The target was a nucleotidyltransferase family protein from Bacillaceae, possibly a single domain of it, with this sequence: MINYEKQLKEMLEQNEEIIHLLSCLSDLDLPFDYYVAAGCVANTVWNQLSGNAIDYGISDIDLVYYDKGNQLSEREFQQILSSMIKSFPYQLDIKNQANVHFWYEEKFGFAIPAYTSINEAIASWPTTATAVGVKMEKNDKMTMYAPYHLDDLFNMRIVPNKVIVTKEIYEYKARKWKAKWPNLVVYDW

The binder was a nanobody (VHH), and its starting sequence was: QVQLVESGGGMVQPGGSLRLSCAASGFTFSDYDMSWVRRAPGKGPEWVSTIDPGSETINYADSVKGRFTISRDNAKNTLYLQMNSLKPEDTALYYCAALRDFGNMAHWGQGTQVTVSS

Structure prediction before any mutation:
Amino acid sequence: MINYEKQLKEMLEQNEEIIHLLSCLSDLDLPFDYYVAAGCVANTVWNQLSGNAIDYGISDIDLVYYDKGNQLSEREFQQILSSMIKSFPYQLDIKNQANVHFWYEEKFGFAIPAYTSINEAIASWPTTATAVGVKMEKNDKMTMYAPYHLDDLFNMRIVPNKVIVTKEIYEYKARKWKAKWPNLVVYDW
Amino acid sequence: QVQLVESGGGMVQPGGSLRLSCAASGFTFSDYDMSWVRRAPGKGPEWVSTIDPGSETINYADSVKGRFTISRDNAKNTLYLQMNSLKPEDTALYYCAALRDFGNMAHWGQGTQVTVSS
Repeated sequence: MINYEKQLKEMLEQNEEIIHLLSCLSDLDLPFDYYVAAGCVANTVWNQLSGNAIDYGISDIDLVYYDKGNQLSEREFQQILSSMIKSFPYQLDIKNQANVHFWYEEKFGFAIPAYTSINEAIASWPTTATAVGVKMEKNDKMTMYAPYHLDDLFNMRIVPNKVIVTKEIYEYKARKWKAKWPNLVVYDW
Repeated sequence: QVQLVESGGGMVQPGGSLRLSCAASGFTFSDYDMSWVRRAPGKGPEWVSTIDPGSETINYADSVKGRFTISRDNAKNTLYLQMNSLKPEDTALYYCAALRDFGNMAHWGQGTQVTVSS
């Protein structure tokens, strides 16, 4: 039996900066759900499967959280992490998933349904392989949320997750990623 | 803190041209995929075009191919859309957007109005 969760943990542990971030987040005892998600997970796995440098193509780290009560703003969260982590080499992109629908409605004049949890937000992401979040527990146990499992990620399969993404955006992302990791197998819309 | 400010919209006759600009601040513009999205009256958003950081991967919606050209100037933190051979169906509020590489779109501007009528 292949244990992709164990493999993912081992791969992520090779990046000291990501592990440091995960540890700092664990120490905060945050009162809401959060994950480090998507790009750094996918980049880490696909880089190691492709023989690339461990952080090839990583410039941003996605930190997603679900704080319906807005107890901690994105800016406040950024400031806290910046005070704990000096000289972090990646840009943190921090987004409260409880608020995504507000700025859609503000900008476009029509409503989208609010997410009801961090899990629902992650489950809506563009591809099954990249709908993954990780966090570290205080006992150094890594918790993973992968609603579509890790098989597509580890087998380098790009499969559309037709919840929010459009065909055009899916095809653009798939082509861009195929150029970075030529061994990816891109499935049709 | 993140800002995307679109400009260059206006009224133009069919067959005319406009050039839209989007000035970016508060994030590392040169690291982001950038898109133009438009919203016609009474309709939902329609993706128009996307460009990667190096301008190596560029895509257009079928409805604008051959007429619109997306470009960027990373030194000026500015995204552009050159719109030629404009048609009444191009009438819309045009937004620029910075795309997250693996998640949903991250940042949007306020939009600039383009109106094509005789």

Numbering is sequential along each chain and follows no antibody scheme. The site on the target included a cluster of aspartates on strands (D60, D62 and D93), a loop bearing W125, and a helical stretch from E168 to W177 that mixed charged, aliphatic and aromatic side chains. All structures and binding effects here were computed rather than measured, and the predictions may be mistaken. Each trial made one change to the baseline, meaning the best design up to that point.

The first trial, F27H in CDR1, left predicted binding about the same. It exchanged a hydrophobic ring for a smaller, more polar one, but neither the starting design nor the variant could be placed reliably on the target, so there were no contacts to interpret. The start remained the baseline.

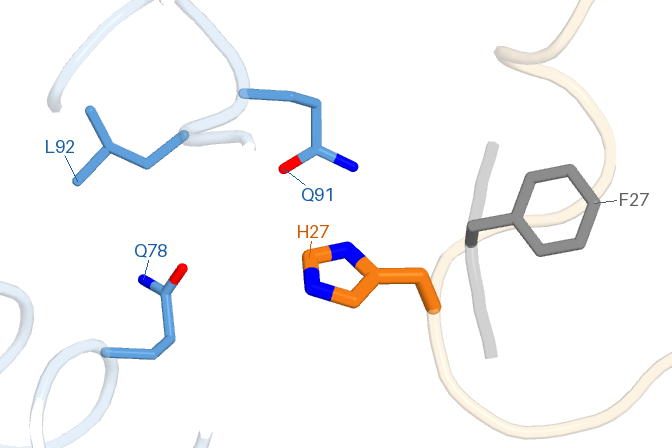
F27H is shown with the old side chain in gray, the new one in orange, and target residues Q78, Q91 and L92 in blue. The close-ups each come from a single predicted structure, whose polar contacts are dashed; some don't hold up in repeat predictions, and the text doesn't count them.

D101R, in CDR3, was disfavored by the calculation and was dropped. It reversed a charge and lengthened the side chain considerably. With the binding geometry uncertain both before and after, the loss could not be traced to any target residue.

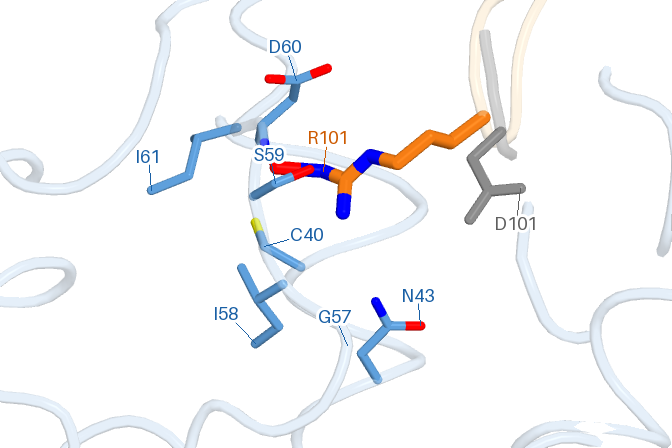
D101R is shown with nearby target residues, including N43, S59 and D60.

Next door, F102L was also predicted to bind worse and was set aside. Leucine kept the hydrophobic character but gave up the broad aromatic face. That hinted at a role for the ring, although the nanobody still had no dependable orientation in which to check the idea.

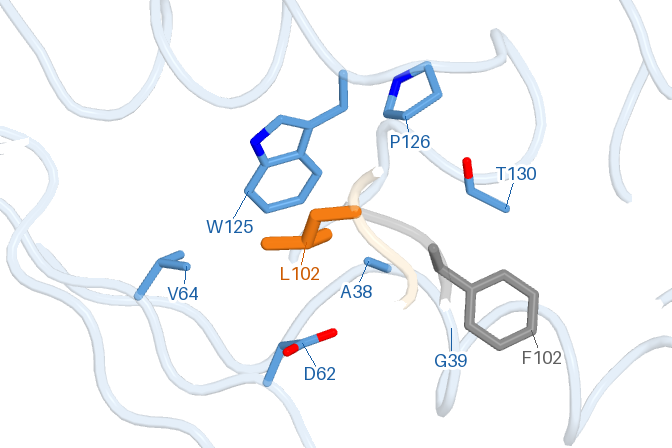
F102L is shown among target residues including A38, G39, W125 and T130.

N104I, further along CDR3, made no appreciable difference to the calculation. Replacing a polar amide with a branched hydrocarbon left the placement unresolved, and the baseline stayed as it was.

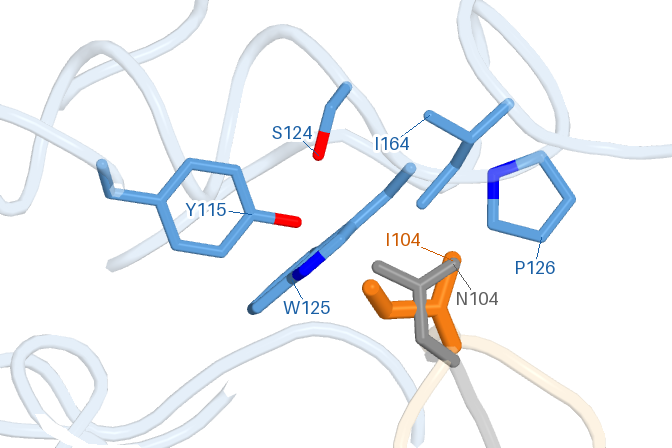
N104I is shown with target residues Y115, S124, W125, P126 and I164.

With I58V in CDR2, predicted binding was again essentially unchanged. The side chain was shortened by one carbon, the complex remained too uncertain to read, and the change was not kept.

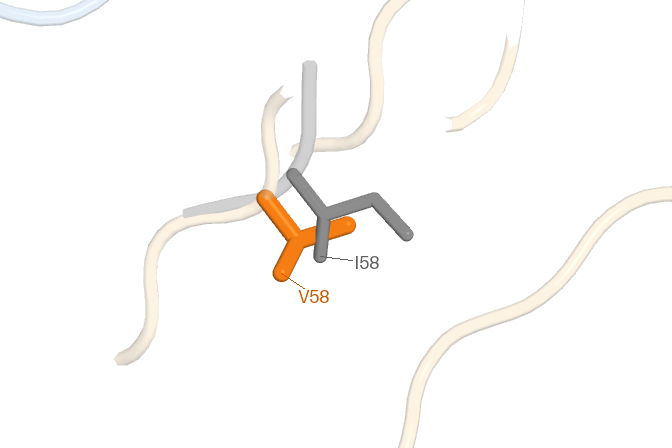
I58V is shown with no target residue close enough to be drawn.

G103T, in CDR3, was favored by the calculation and became the new baseline. The nanobody now took up a credible position, with T103 resting against the target's W125. Threonine offers a surface for an indole ring to lie against, which glycine lacks, and it also restricts the backbone. Either effect could have helped settle the loop.

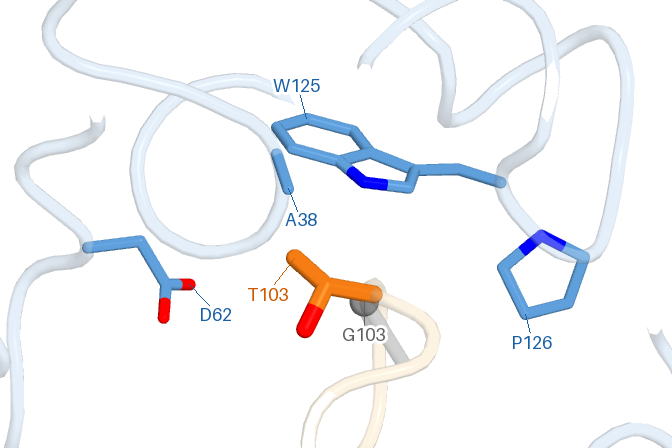
G103T is shown with target residues A38, D62, W125 and P126.

At the same position, T103S was predicted to bind about as well as the baseline. Serine still met the target's W125, and the binder's M105 picked up a contact with target V64. The threonine methyl group therefore seemed dispensable, with either small hydroxyl-bearing residue serving in place of glycine. T103 was retained.

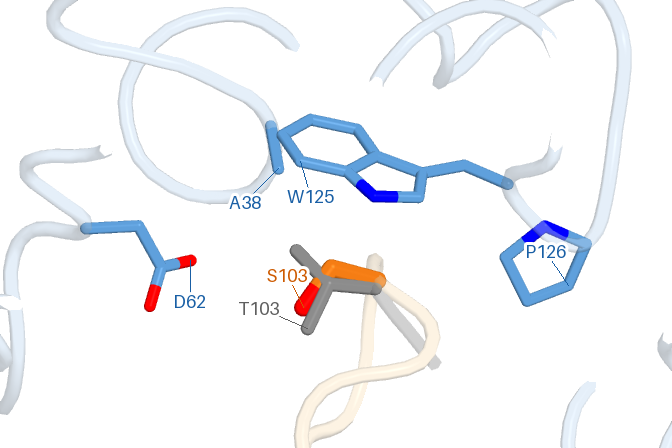
T103S is shown beside target residues A38, D62, W125 and P126.

R100K, also in CDR3, was neutral in the calculation. Like arginine, lysine formed salt bridges to the target's D60, D62 and D93, lay against D93, and kept a backbone hydrogen bond to K173. Binder D101 lost its packing against target W177, at no evident net cost. The acidic cluster appeared to accept either long, positively charged side chain, and R100 stayed.

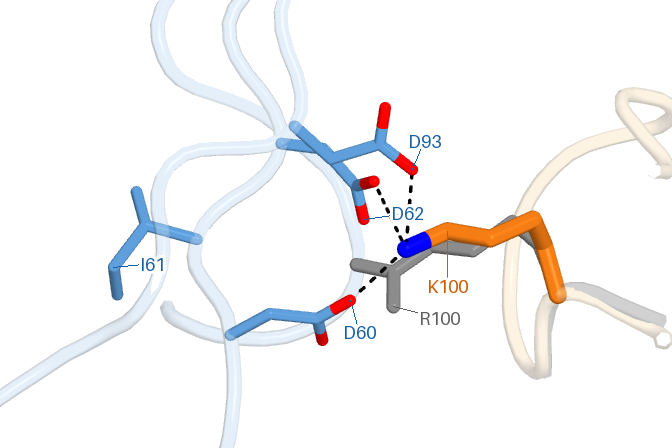
R100K is shown with target residues D60, I61, D62 and D93.

With T50M in CDR2, the modelled interface improved, and the change was carried forward. Threonine had touched only Y172 on the target helix, whereas methionine reached E168 and I169 as well. Nearby, binder I51 and I58 gained backbone hydrogen bonds to target Y172 and R175, respectively, and binder T57 came against target K176. A hydrogen bond from binder Y32 to target D60 was lost. The longer, flexible, nonpolar side chain probably filled space along the helix and helped seat the rest of CDR2.

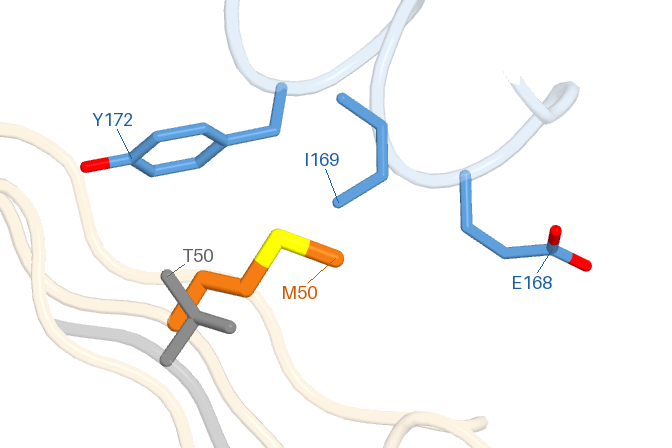
T50M is shown with target residues E168, I169 and Y172.

H107R, at the end of CDR3, left predicted binding where it was. Histidine had leaned on the target's W103. Arginine traded that contact for a salt bridge to target D93, but also brought its positive charge close to target K95. The gain and the penalties may have cancelled, and H107 was kept.

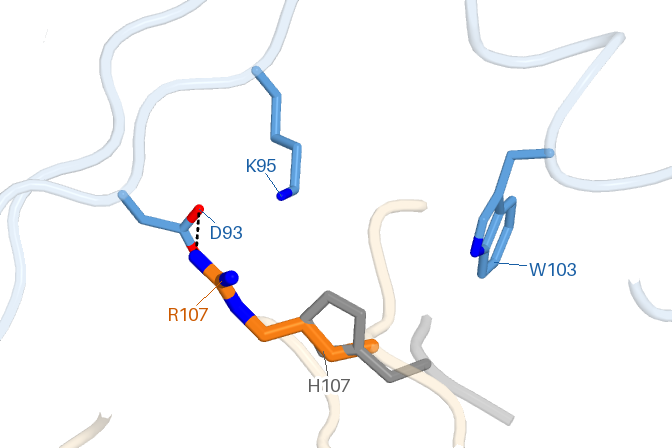
H107R is shown with target residues D93, K95 and W103.

D31N, in CDR1, gave stronger predicted binding and joined the baseline. The aspartate had sat close to the target's D60, placing two negative charges together. Asparagine, nearly the same size but neutral and able to donate hydrogen bonds, fitted against D60 and hydrogen-bonded to both it and target Q91. The likely explanation was that a repulsion had become an attraction with little change in shape.

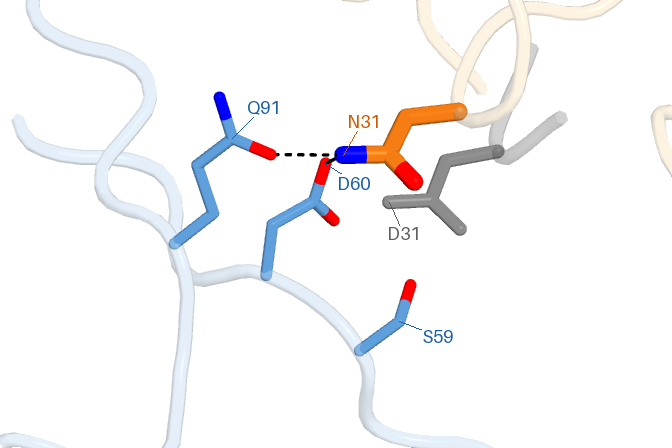
D31N is shown with target residues S59, D60 and Q91.

M50Y made the modelled interface deteriorate sharply and was rejected. Tyrosine held on to the target's Y172 but lost E168 and I169, and a new contact between binder R39 and target F108 did not compensate. Taken with the threonine result, this suggested that size alone was not enough at position 50. Methionine could presumably bend to follow the helix surface where a rigid ring could not.

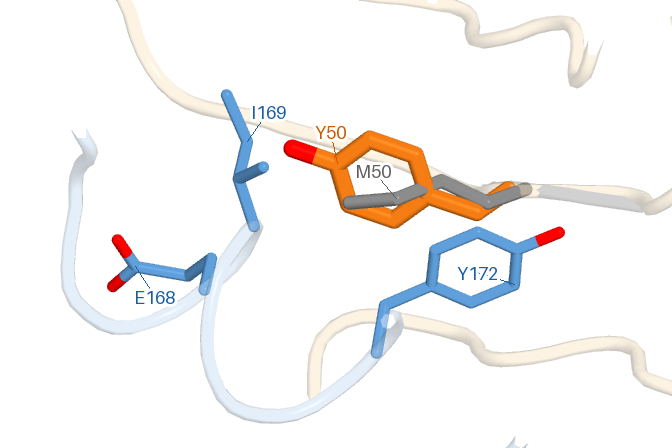
M50Y is shown alongside target residues E168, I169 and Y172.

T57I, in CDR2, was neither favored nor disfavored by the calculation. Both beta-branched side chains lay against the target's Y172, R175 and K176, so the threonine hydroxyl did not seem essential. Elsewhere, binder Y95 gained a contact with target K107, while binder T28 lost its hydrogen bond to target Q91. The baseline kept T57.

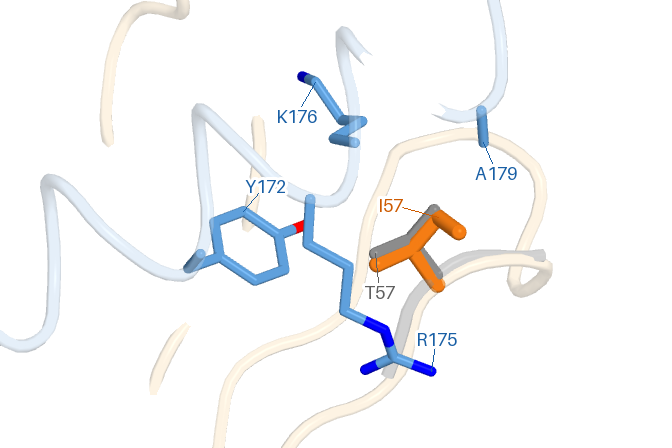
T57I is shown with target residues Y172, R175, K176 and A179.

F102L was then tried on the current baseline, and predicted binding was far weaker. This time the contacts could be read. Phenylalanine had nestled among the target's A38, G39, A42, T130 and W177, and of these leucine reached only A38. Hydrogen bonds from binder D101 to target W177 and from binder N104 to target S124 also disappeared, although binder R100 added packing against target D60. The ring apparently filled a pocket and braced the surrounding loop, and F102 stayed.

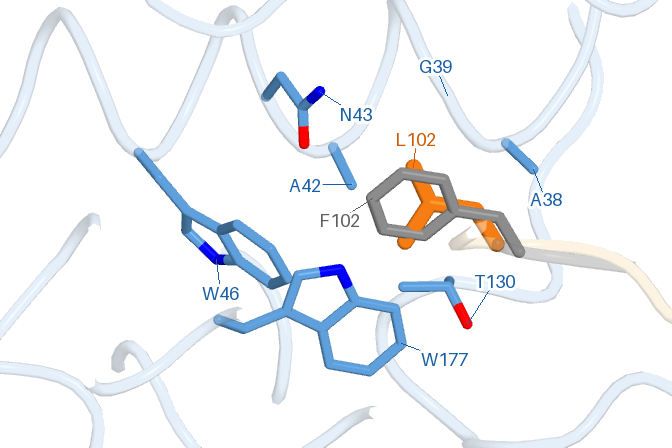
F102L is shown among target residues including A38, G39, A42, T130 and W177.

Y32G, in CDR1, was strongly disfavored by the calculation and was discarded. Tyrosine had hydrogen-bonded to the target's D93, while glycine made no persistent contact. The effect spread further, as binder R100 lost its salt bridges to target D60 and D62, and framework residue W108 parted from target W103. The tyrosine may have supported R100 at the acidic cluster, though a more flexible CDR1 backbone could also have contributed.

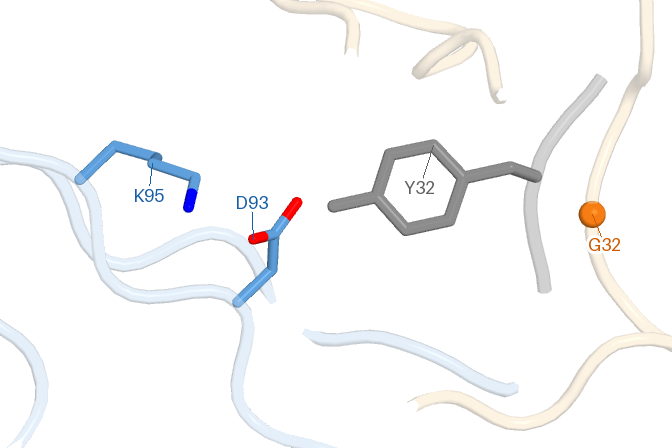
Y32G is shown with target residues D93 and K95.

T57E, back in CDR2, was predicted to bind worse and was not adopted. Glutamate still touched the target's Y172 and K176, and it replaced packing against R175 with a salt bridge, so the contacts alone did not clearly explain the decline. Since threonine and isoleucine had fared alike, a compact branched side chain may have been worth more here than an ion pair that is costly to strip of water.

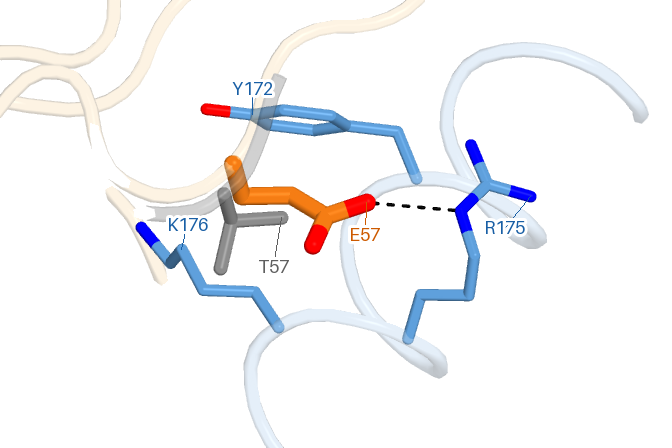
T57E is shown with target residues Y172, R175 and K176.

The best design overall carried G103T, T50M and D31N. It was predicted to bind far better than the start, with moderate confidence in the modelled interface, and had this sequence: QVQLVESGGGMVQPGGSLRLSCAASGFTFSNYDMSWVRRAPGKGPEWVSMIDPGSETINYADSVKGRFTISRDNAKNTLYLQMNSLKPEDTALYYCAALRDFTNMAHWGQGTQVTVSS

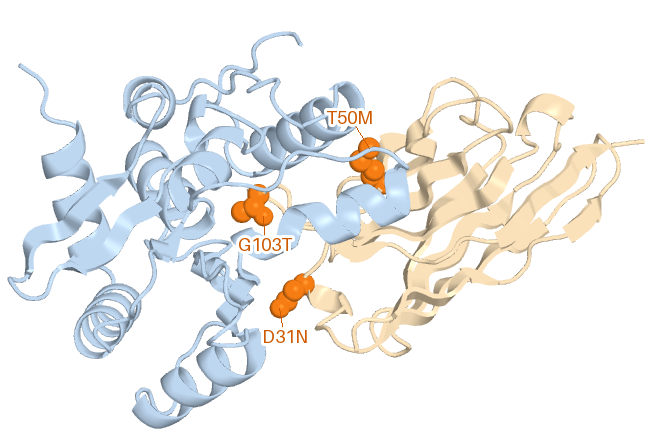
The whole final complex is shown with the target in pale blue, the binder in pale orange, and the side chains that differ from the start as orange spheres.

The predictions favored a binder anchored through CDR3. That meant a long positive side chain at position 100, arginine or lysine, facing the target's D60, D62 and D93, and phenylalanine at 102 in the pocket lined by target A38, G39, A42, T130 and W177. Threonine or serine suited position 103, against target W125. Aspartate was preferred to arginine at 101, and in the final model it paired with target K176 and hydrogen-bonded to W177.

On either side of that loop, the calculation favored a neutral hydrogen-bonding amide at binder position 31 beside target D60, tyrosine at 32 reaching target D93, and flexible methionine at 50 along target E168, I169 and Y172. Threonine or isoleucine fitted position 57, further along the same helix. Binder D33, N59 and N104 and the framework tryptophans W47 and W108 also contributed contacts, but their preferences were not tested in a well-defined complex. By these predictions, the things to avoid were a negative charge at 31 or 57, arginine at 101, glycine at 32 or 103, a short side chain or a rigid ring at 50, and loss of the aromatic ring at 102.